The binder in this study covered a patch of a cytochrome c from Pseudomonadota where short stretches of helix meet neighbouring loops. The surface mixes small nonpolar side chains and aromatic rings with exposed backbone and a few charges. The starting point was a 75-residue minibinder that laid its first two helices across it. All structures and binding effects here were computed, not measured, and may be mistaken.

Target sequence: MKLLLFLFLTVLINFETHASDFEKALDTIELRKASMQGIWARIKRLAPFIDVDSNLDYNEELAVQDAKDIKLLLEKSKDLWPKSTDLSTRNLTNATPAIWAVEEYFNKLYSKAEIAASNLEIALNNNNWEKVDLEMCNLGNACGTCHASFRRLLTSQLANEASAWSGKYIKDCK

Starting binder: QSSSSSKLFLKIVKEFYEPIKKVDSKTRKILLKELGLNIQAITGFDDYDLDDFDEDDDADDEFDDYLEALKEFLQ

Modelled complex:
Amino acid sequence: MKLLLFLFLTVLINFETHASDFEKALDTIELRKASMQGIWARIKRLAPFIDVDSNLDYNEELAVQDAKDIKLLLEKSKDLWPKSTDLSTRNLTNATPAIWAVEEYFNKLYSKAEIAASNLEIALNNNNWEKVDLEMCNLGNACGTCHASFRRLLTSQLANEASAWSGKYIKDCK
Amino acid sequence: QSSSSSKLFLKIVKEFYEPIKKVDSKTRKILLKELGLNIQAITGFDDYDLDDFDEDDDADDEFDDYLEALKEFLQ
Repeated sequence: MKLLLFLFLTVLINFETHASDFEKALDTIELRKASMQGIWARIKRLAPFIDVDSNLDYNEELAVQDAKDIKLLLEKSKDLWPKSTDLSTRNLTNATPAIWAVEEYFNKLYSKAEIAASNLEIALNNNNWEKVDLEMCNLGNACGTCHASFRRLLTSQLANEASAWSGKYIKDCK
Repeated sequence: QSSSSSKLFLKIVKEFYEPIKKVDSKTRKILLKELGLNIQAITGFDDYDLDDFDEDDDADDEFDDYLEALKEFLQ
């Protein structure tokens, strides 16, 4: 009787511990999704400031802050990809298992996005519009290459746009 | 320009393949299926099934054939 009670309690403790670790993995997935949404929101606010066809008056302080926030969000979200979140076979993430199979290449693309965001901030501070155009393109390609390589395309075009999937917007940067 | 974008897209697909060819053949087949679905969704190309590659063969030759077929489709 006492041995069975000990075995039962051990099993219950293990189930609760495992559930807590799984909840942390789900929270990590939601946090990185929120980070990507934050980056996309800043890109959408920033792009009209530098678009020749936009009616929006340029505001340097807001544009520089958007580039800085993009850089910060990339830096903070880079660590949100632990192996415990390799859950695409359970439909809990659209990030594919390739991320953990070739982590070095994944991190290289992340670093390219960080560098482009940093150079964009510098170019905006210097009013170097040729460099601004270049680094916006480089940022887009880094994000798009990563999404094309490591993220499932959703079946709905509207859902892809809402989720900031960028894998088909890759272009040649000068 | 569509031709310039196609060339860049082919380069990106090749760069993704370079590291995954070092992974075990079972895992590589799964990853190539995921890549193929994205390529199909991006381009409409579906004439080649990446997950039919023979696990015992040199997958590099089969992937090169896939890339050539994709290149012809994108023209």

Each step made its substitutions in the binder's working design, the best version up to then, and was compared with it.

## Step 1: E15Q

E15Q was flagged as probably looser than the working design. Glu15, on the binder's first helix, had only grazed the target's Tyr105. Glutamine kept the size and removed the charge, and the variant had no reliable docking position. So faint a contact does not explain the loss, and Glu15 stayed.

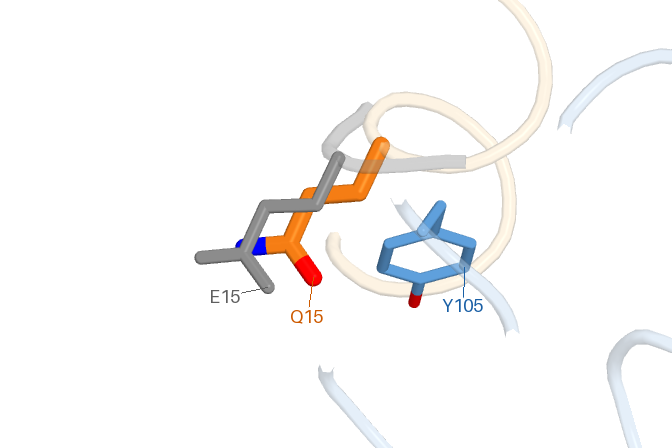
E15Q beside the target's Tyr105, with the old side chain in gray, the new one in orange and target residues in blue. Throughout, dashed lines are the polar contacts of just the one model drawn; only those that persist from model to model count as bonds in the text.

## Step 2: I12W

With I12W, the modelled complex seemed more tightly bound. Ile12, in the first helix, had rested on the target's Thr145 and Ile170. Trp12 reached Tyr105 and formed a hydrogen bond to Ser149, while the binder shifted and its Pro19 left Tyr105. Tryptophan offers both a broad ring and an NH donor, which probably suited this partly polar patch. I12W was carried forward.

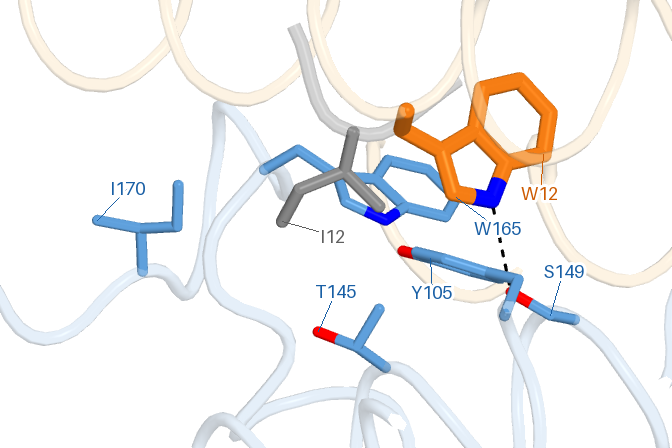
I12W among the target's Tyr105, Thr145, Ser149, Trp165 and Ile170.

## Step 3: L31S

With L31S in place, the target was predicted to be engaged far worse than by the working design. Leu31, on the second helix, had covered the target's Pro97 and Ala98. Serine is short and polar, a likely poor partner for those nonpolar side chains, and no dependable binding arrangement emerged. Leucine stayed.

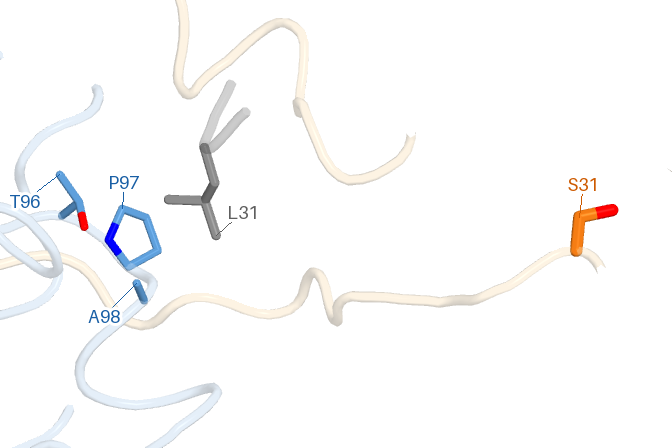
L31S laid onto the earlier design's pose, near the target's Thr96, Pro97 and Ala98.

## Step 4: N38W

N38W brought a loss in predicted affinity. Asn38, on the second helix, had hydrogen-bonded to the backbone of the target's Ala148, Arg151 and Leu153. The tryptophan variant could not be placed with confidence, plausibly because a bulky ring cannot reproduce the bonding of a compact amide. It was dropped.

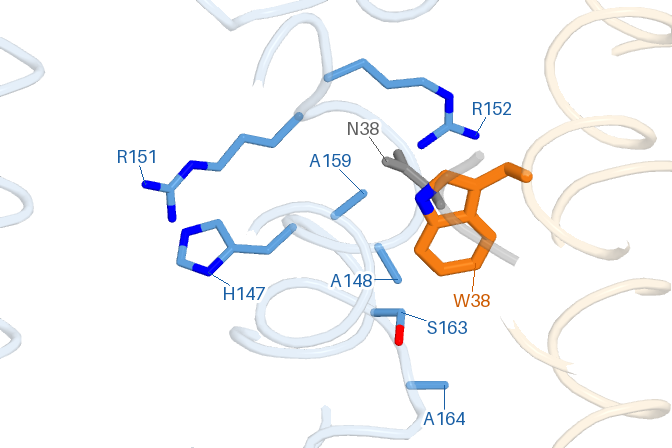
N38W near the target's His147, Ala148, Arg151 and Arg152.

## Step 5: E34T/I42A

The change E34T/I42A made the binder's computed hold much looser. Along the second helix, Glu34 had lain against the target's Arg152, and Ile42 against Ala148 and Trp165. The pair removed a negative charge beside an arginine and trimmed a nonpolar contact. The docking became uncertain, and this step could not separate the two effects. Neither was kept.

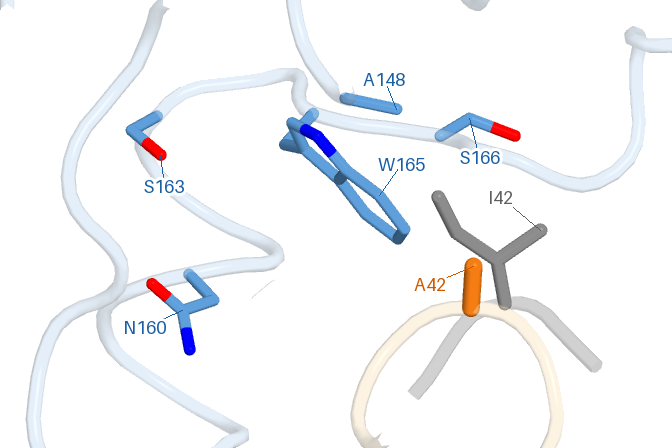
I42A near the target's Ala148, Ser163 and Trp165.

## Step 6: P19L/A59E

For binding, P19L/A59E was predicted to be beneficial. Pro19 had touched the target's Val102, whereas Leu19 lay against Tyr105. Position 59, on the fourth helix, made no lasting target contact with either side chain. As the binder moved, its Ala41 met the target's Leu154 and its Ile42 left Trp165.

Leucine could plausibly cover the tyrosine ring while restoring a helical backbone hydrogen bond that proline cannot donate, but it was not tested alone. Both substitutions joined the working design.

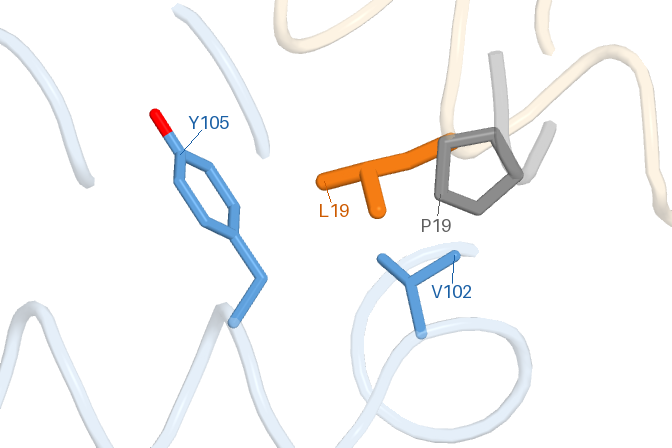
P19L beside the target's Val102 and Tyr105.

## Step 7: F9I/N38T

F9I/N38T came up as probably much looser than the working design. Phe9, in the first helix, had leaned on the target's Ile170, and Asn38 had bonded to the backbone of Ala148 and Arg151. The variant found no trustworthy position. Isoleucine offers less surface than phenylalanine, and threonine lacks asparagine's reach and amide, so either could have contributed. The pair was discarded.

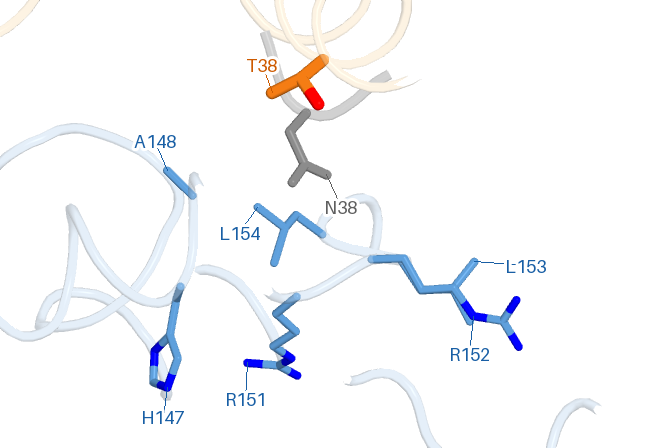
N38T laid onto the earlier design's pose, near the target's Ala148, Arg151 and Leu153.

## Step 8: S5D/W12Q

With S5D/W12Q, the computed complex seemed far more loosely bound. Ser5, early in the first helix, had touched the target's Asp172. Trp12 by now spanned Thr145, Ala148, Ser149 and Ile170, retaining its hydrogen bond to Ser149. Glutamine can donate such a bond but lacks the broad ring, making it a likely suspect, though the pairing left that unproven. No clear docking emerged, and the working design stood.

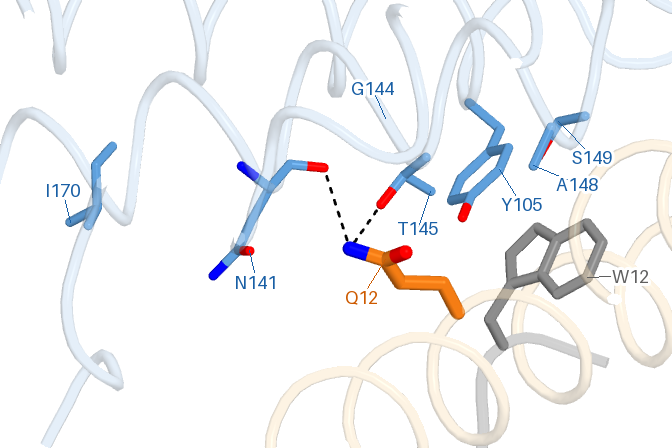
W12Q among the target's Tyr105, Thr145, Ala148, Ser149 and Ile170.

## Step 9: I42A

With I42A alone, the modelled binder engaged the target far worse. Ile42 had only brushed the target's Ala148 and Gly167, and Ala42 just as lightly brushed Trp165 and Gly167. But the binder shifted: its Leu8 gained Lys171 and Asp172, while Trp12 lost Thr145 and Ala41 lost Leu154. The faint local contacts hardly explain so large a drop, so isoleucine may have helped seat the whole helix. It stayed.

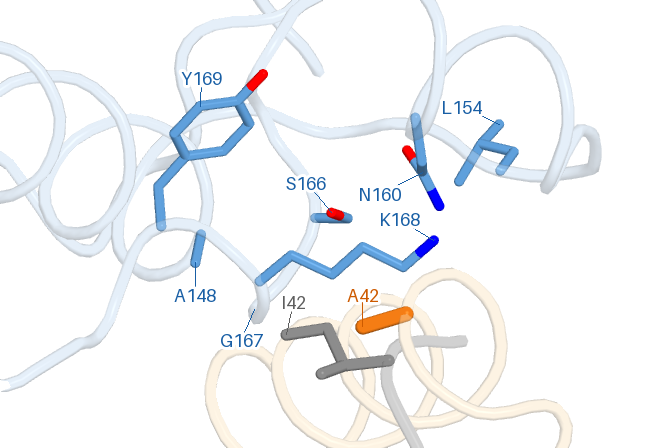
I42A near the target's Ala148, Leu154 and Gly167.

## Step 10: W12V

W12V gave a large loss in predicted affinity. Valine still touched the target's Thr145 and Ile170, but gave up Ala148, Ser149 and the hydrogen bond. In the shifted complex, the binder's Leu8 gained Lys171 and Ala41 lost Leu154. Like the original isoleucine, valine seemed too small and too purely nonpolar to use the whole patch. Trp12 remained.

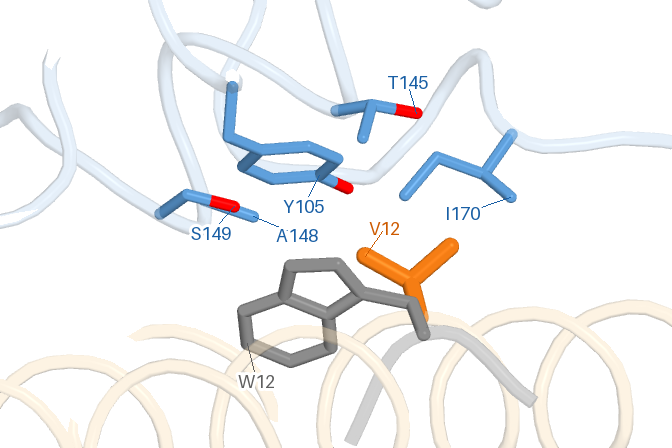
W12V among the target's Thr145, Ala148, Ser149 and Ile170.

## Step 11: I20E/L31F

The effect of I20E/L31F on the predicted hold was a sharp loosening. Ile20, in the first helix, had skimmed the target's Val102, and Leu31 had sat on Pro97 and Ala98. A charge beside valine could be unfavorable, and an aromatic ring at 31 might crowd the surface. With no reliable model of the complex, both remained guesses, and the pair was rejected.

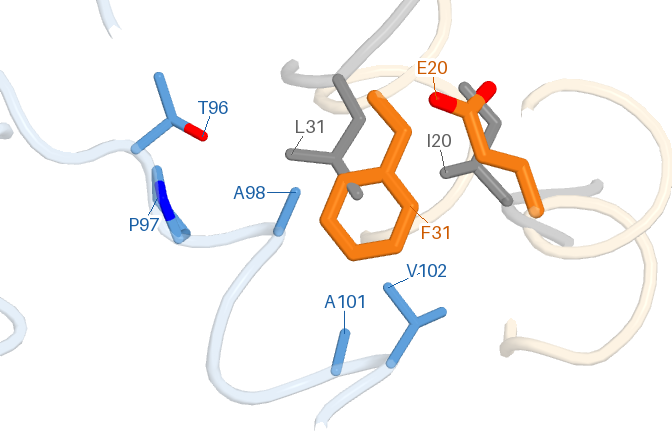
I20E/L31F near the target's Pro97, Ala98, Ala101 and Val102.

## Step 12: S5K/I42A

S5K/I42A was computed to be strongly detrimental to binding. Ser5 had touched the target's Asp172, but Lys5 made no stable contact despite its opposite charge. Ala42 settled against Gly167, which isoleucine had only grazed. The repositioned binder gained Leu8 contacts with Lys171 and Asp172, but lost Ala41's contact with Leu154 and Asn38's bond to the Arg151 backbone. I42A had caused a large predicted loss alone, and lysine did not rescue it. Neither was adopted.

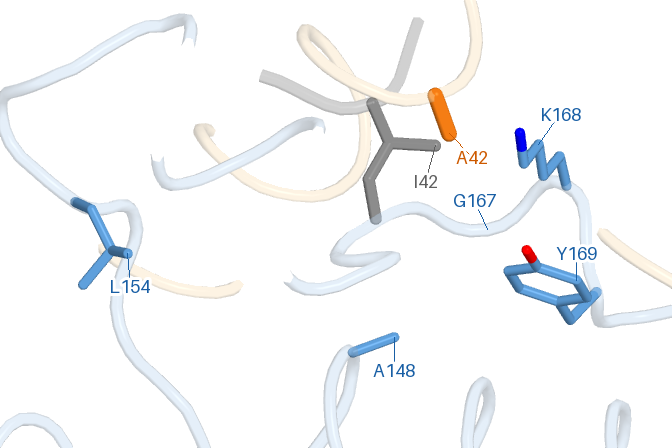
I42A near the target's Ala148, Gly167 and Lys168.

## Step 13: V23S/E34Q

V23S/E34Q was marked as probably far looser than the working design. Val23, in the loop between the first two helices, had rested on the target's Ala101, while Ser23 scarcely reached Val102. Glu34 had lain on Thr96 and Arg152, while Gln34 touched Ser149 and bonded to the backbone of Ala148 and Arg151.

The binder slid, bringing its Ile30 onto Ala98 but pulling Phe9 off Ile170 and Phe16 off Tyr105 and Phe150. The new hydrogen bonds apparently could not make up for the lost aromatic packing. The pair was set aside.

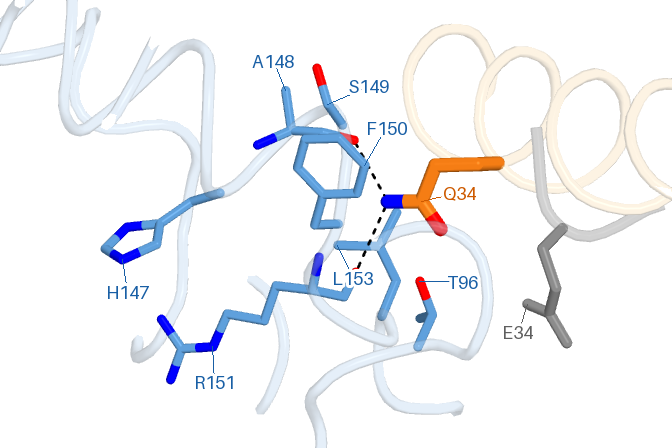
E34Q near the target's Thr96, Ala148, Ser149 and Arg151.

## Step 14: S5D/L31V

With S5D/L31V, the predicted complex seemed more tightly bound. Where Ser5 had simply touched the target's Asp172, Asp5 bonded to that residue's backbone and lay against Lys171, whose positive charge may have suited it. Val31 kept Ala98 but released Pro97. The binder resettled, with its Ser4 meeting Asp172, Leu8 meeting Lys171 and Ile20 meeting Val102, while Ala41 left Leu154.

Valine stayed nonpolar and may have let the helix sit closer, though neither substitution can claim the gain alone. The result also strengthened the suspicion that W12Q drove the loss in step 8. Both substitutions were carried forward.

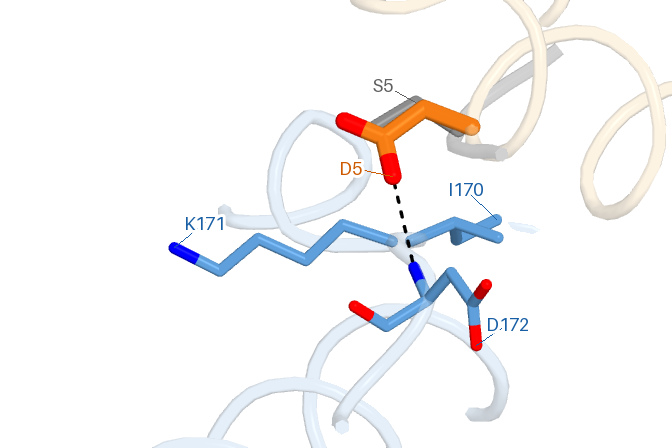
S5D beside the target's Ile170, Lys171 and Asp172.

## Step 15: I30M

With I30M in place, the target was expected to be engaged about as well as before. Ile30, on the second helix, had touched the target's Pro97. The longer methionine kept that contact and reached Thr89, but the binder's Thr27 lost Pro97. The exchange may have cancelled out, and isoleucine was retained.

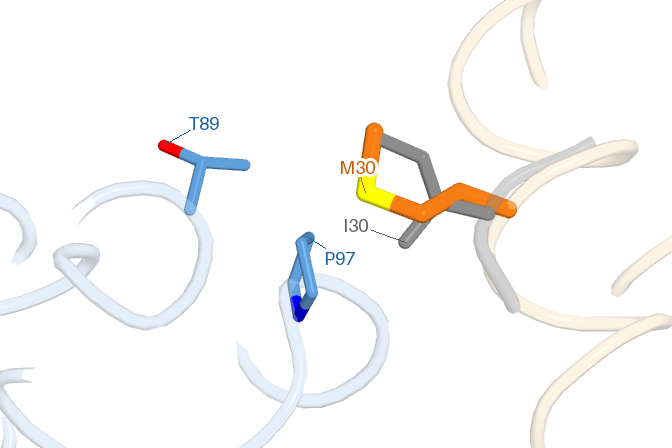
I30M beside the target's Thr89 and Pro97.

## Step 16: I20F

I20F lowered the predicted affinity. Phe20 kept isoleucine's contact with the target's Val102 and added Ala98. The binder's Leu19 also gained Val102, while Thr27 lost Pro97. These contacts do not readily explain the decline, although the ring may have fitted less comfortably than isoleucine. Ile20 stayed.

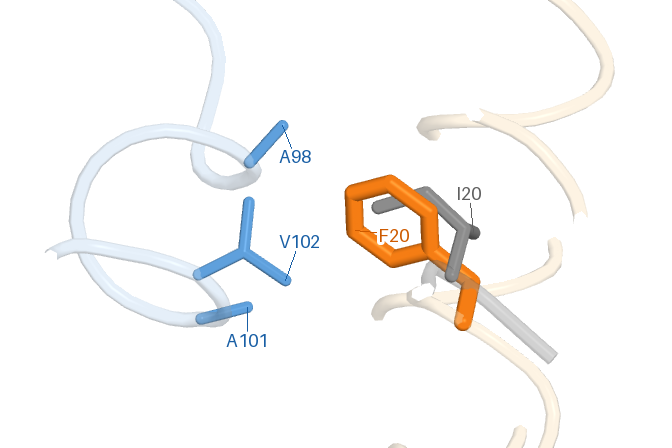
I20F near the target's Ala98, Ala101 and Val102.

## The final design

The best design was the one from step 14, carrying S5D/I12W/P19L/L31V/A59E. It was predicted to bind far better than the start, with a confidently modelled interface.

Final binder: QSSSDSKLFLKWVKEFYELIKKVDSKTRKIVLKELGLNIQAITGFDDYDLDDFDEDDDEDDEFDDYLEALKEFLQ

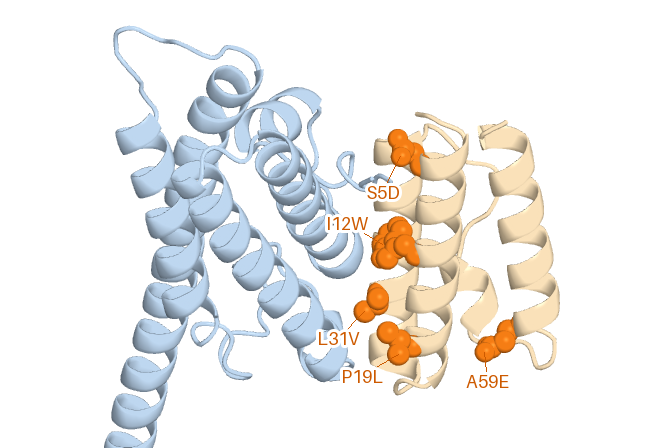
The final complex, with the target in pale blue, the binder in pale orange and side chains that differ from the start as orange spheres.

## What this target wants

On the binder's first helix, the predictions favored tryptophan at 12, covering the target's Thr145, Ala148, Ser149 and Ile170 and hydrogen-bonding to Ser149. It was the only gain traced to a single substitution. Around it, the best model used nonpolar side chains: Leu8 and Phe9 on Ile170, Phe16 on Tyr105 and Phe150, Leu19 on Tyr105 and Ile20 on Val102. Asp5 met the target's Lys171 and the Asp172 backbone, though its benefit was seen only alongside Val31.

On the second helix, the predictions favored a moderate aliphatic side chain at 31 against the target's Ala98, asparagine at 38 for the backbone of Ala148 and Arg151, and isoleucine at 42 by Trp165 and Gly167. Glu34 beside Arg152 looked worth keeping, although it was only changed in pairs. Position 30 accepted isoleucine or methionine.

The predictions argued against shrinking 12 or 42, serine at 31, bulky rings at 20 or 38, and glutamine at 15. New contacts alone were a poor guide, since several variants gained some and still lost predicted affinity.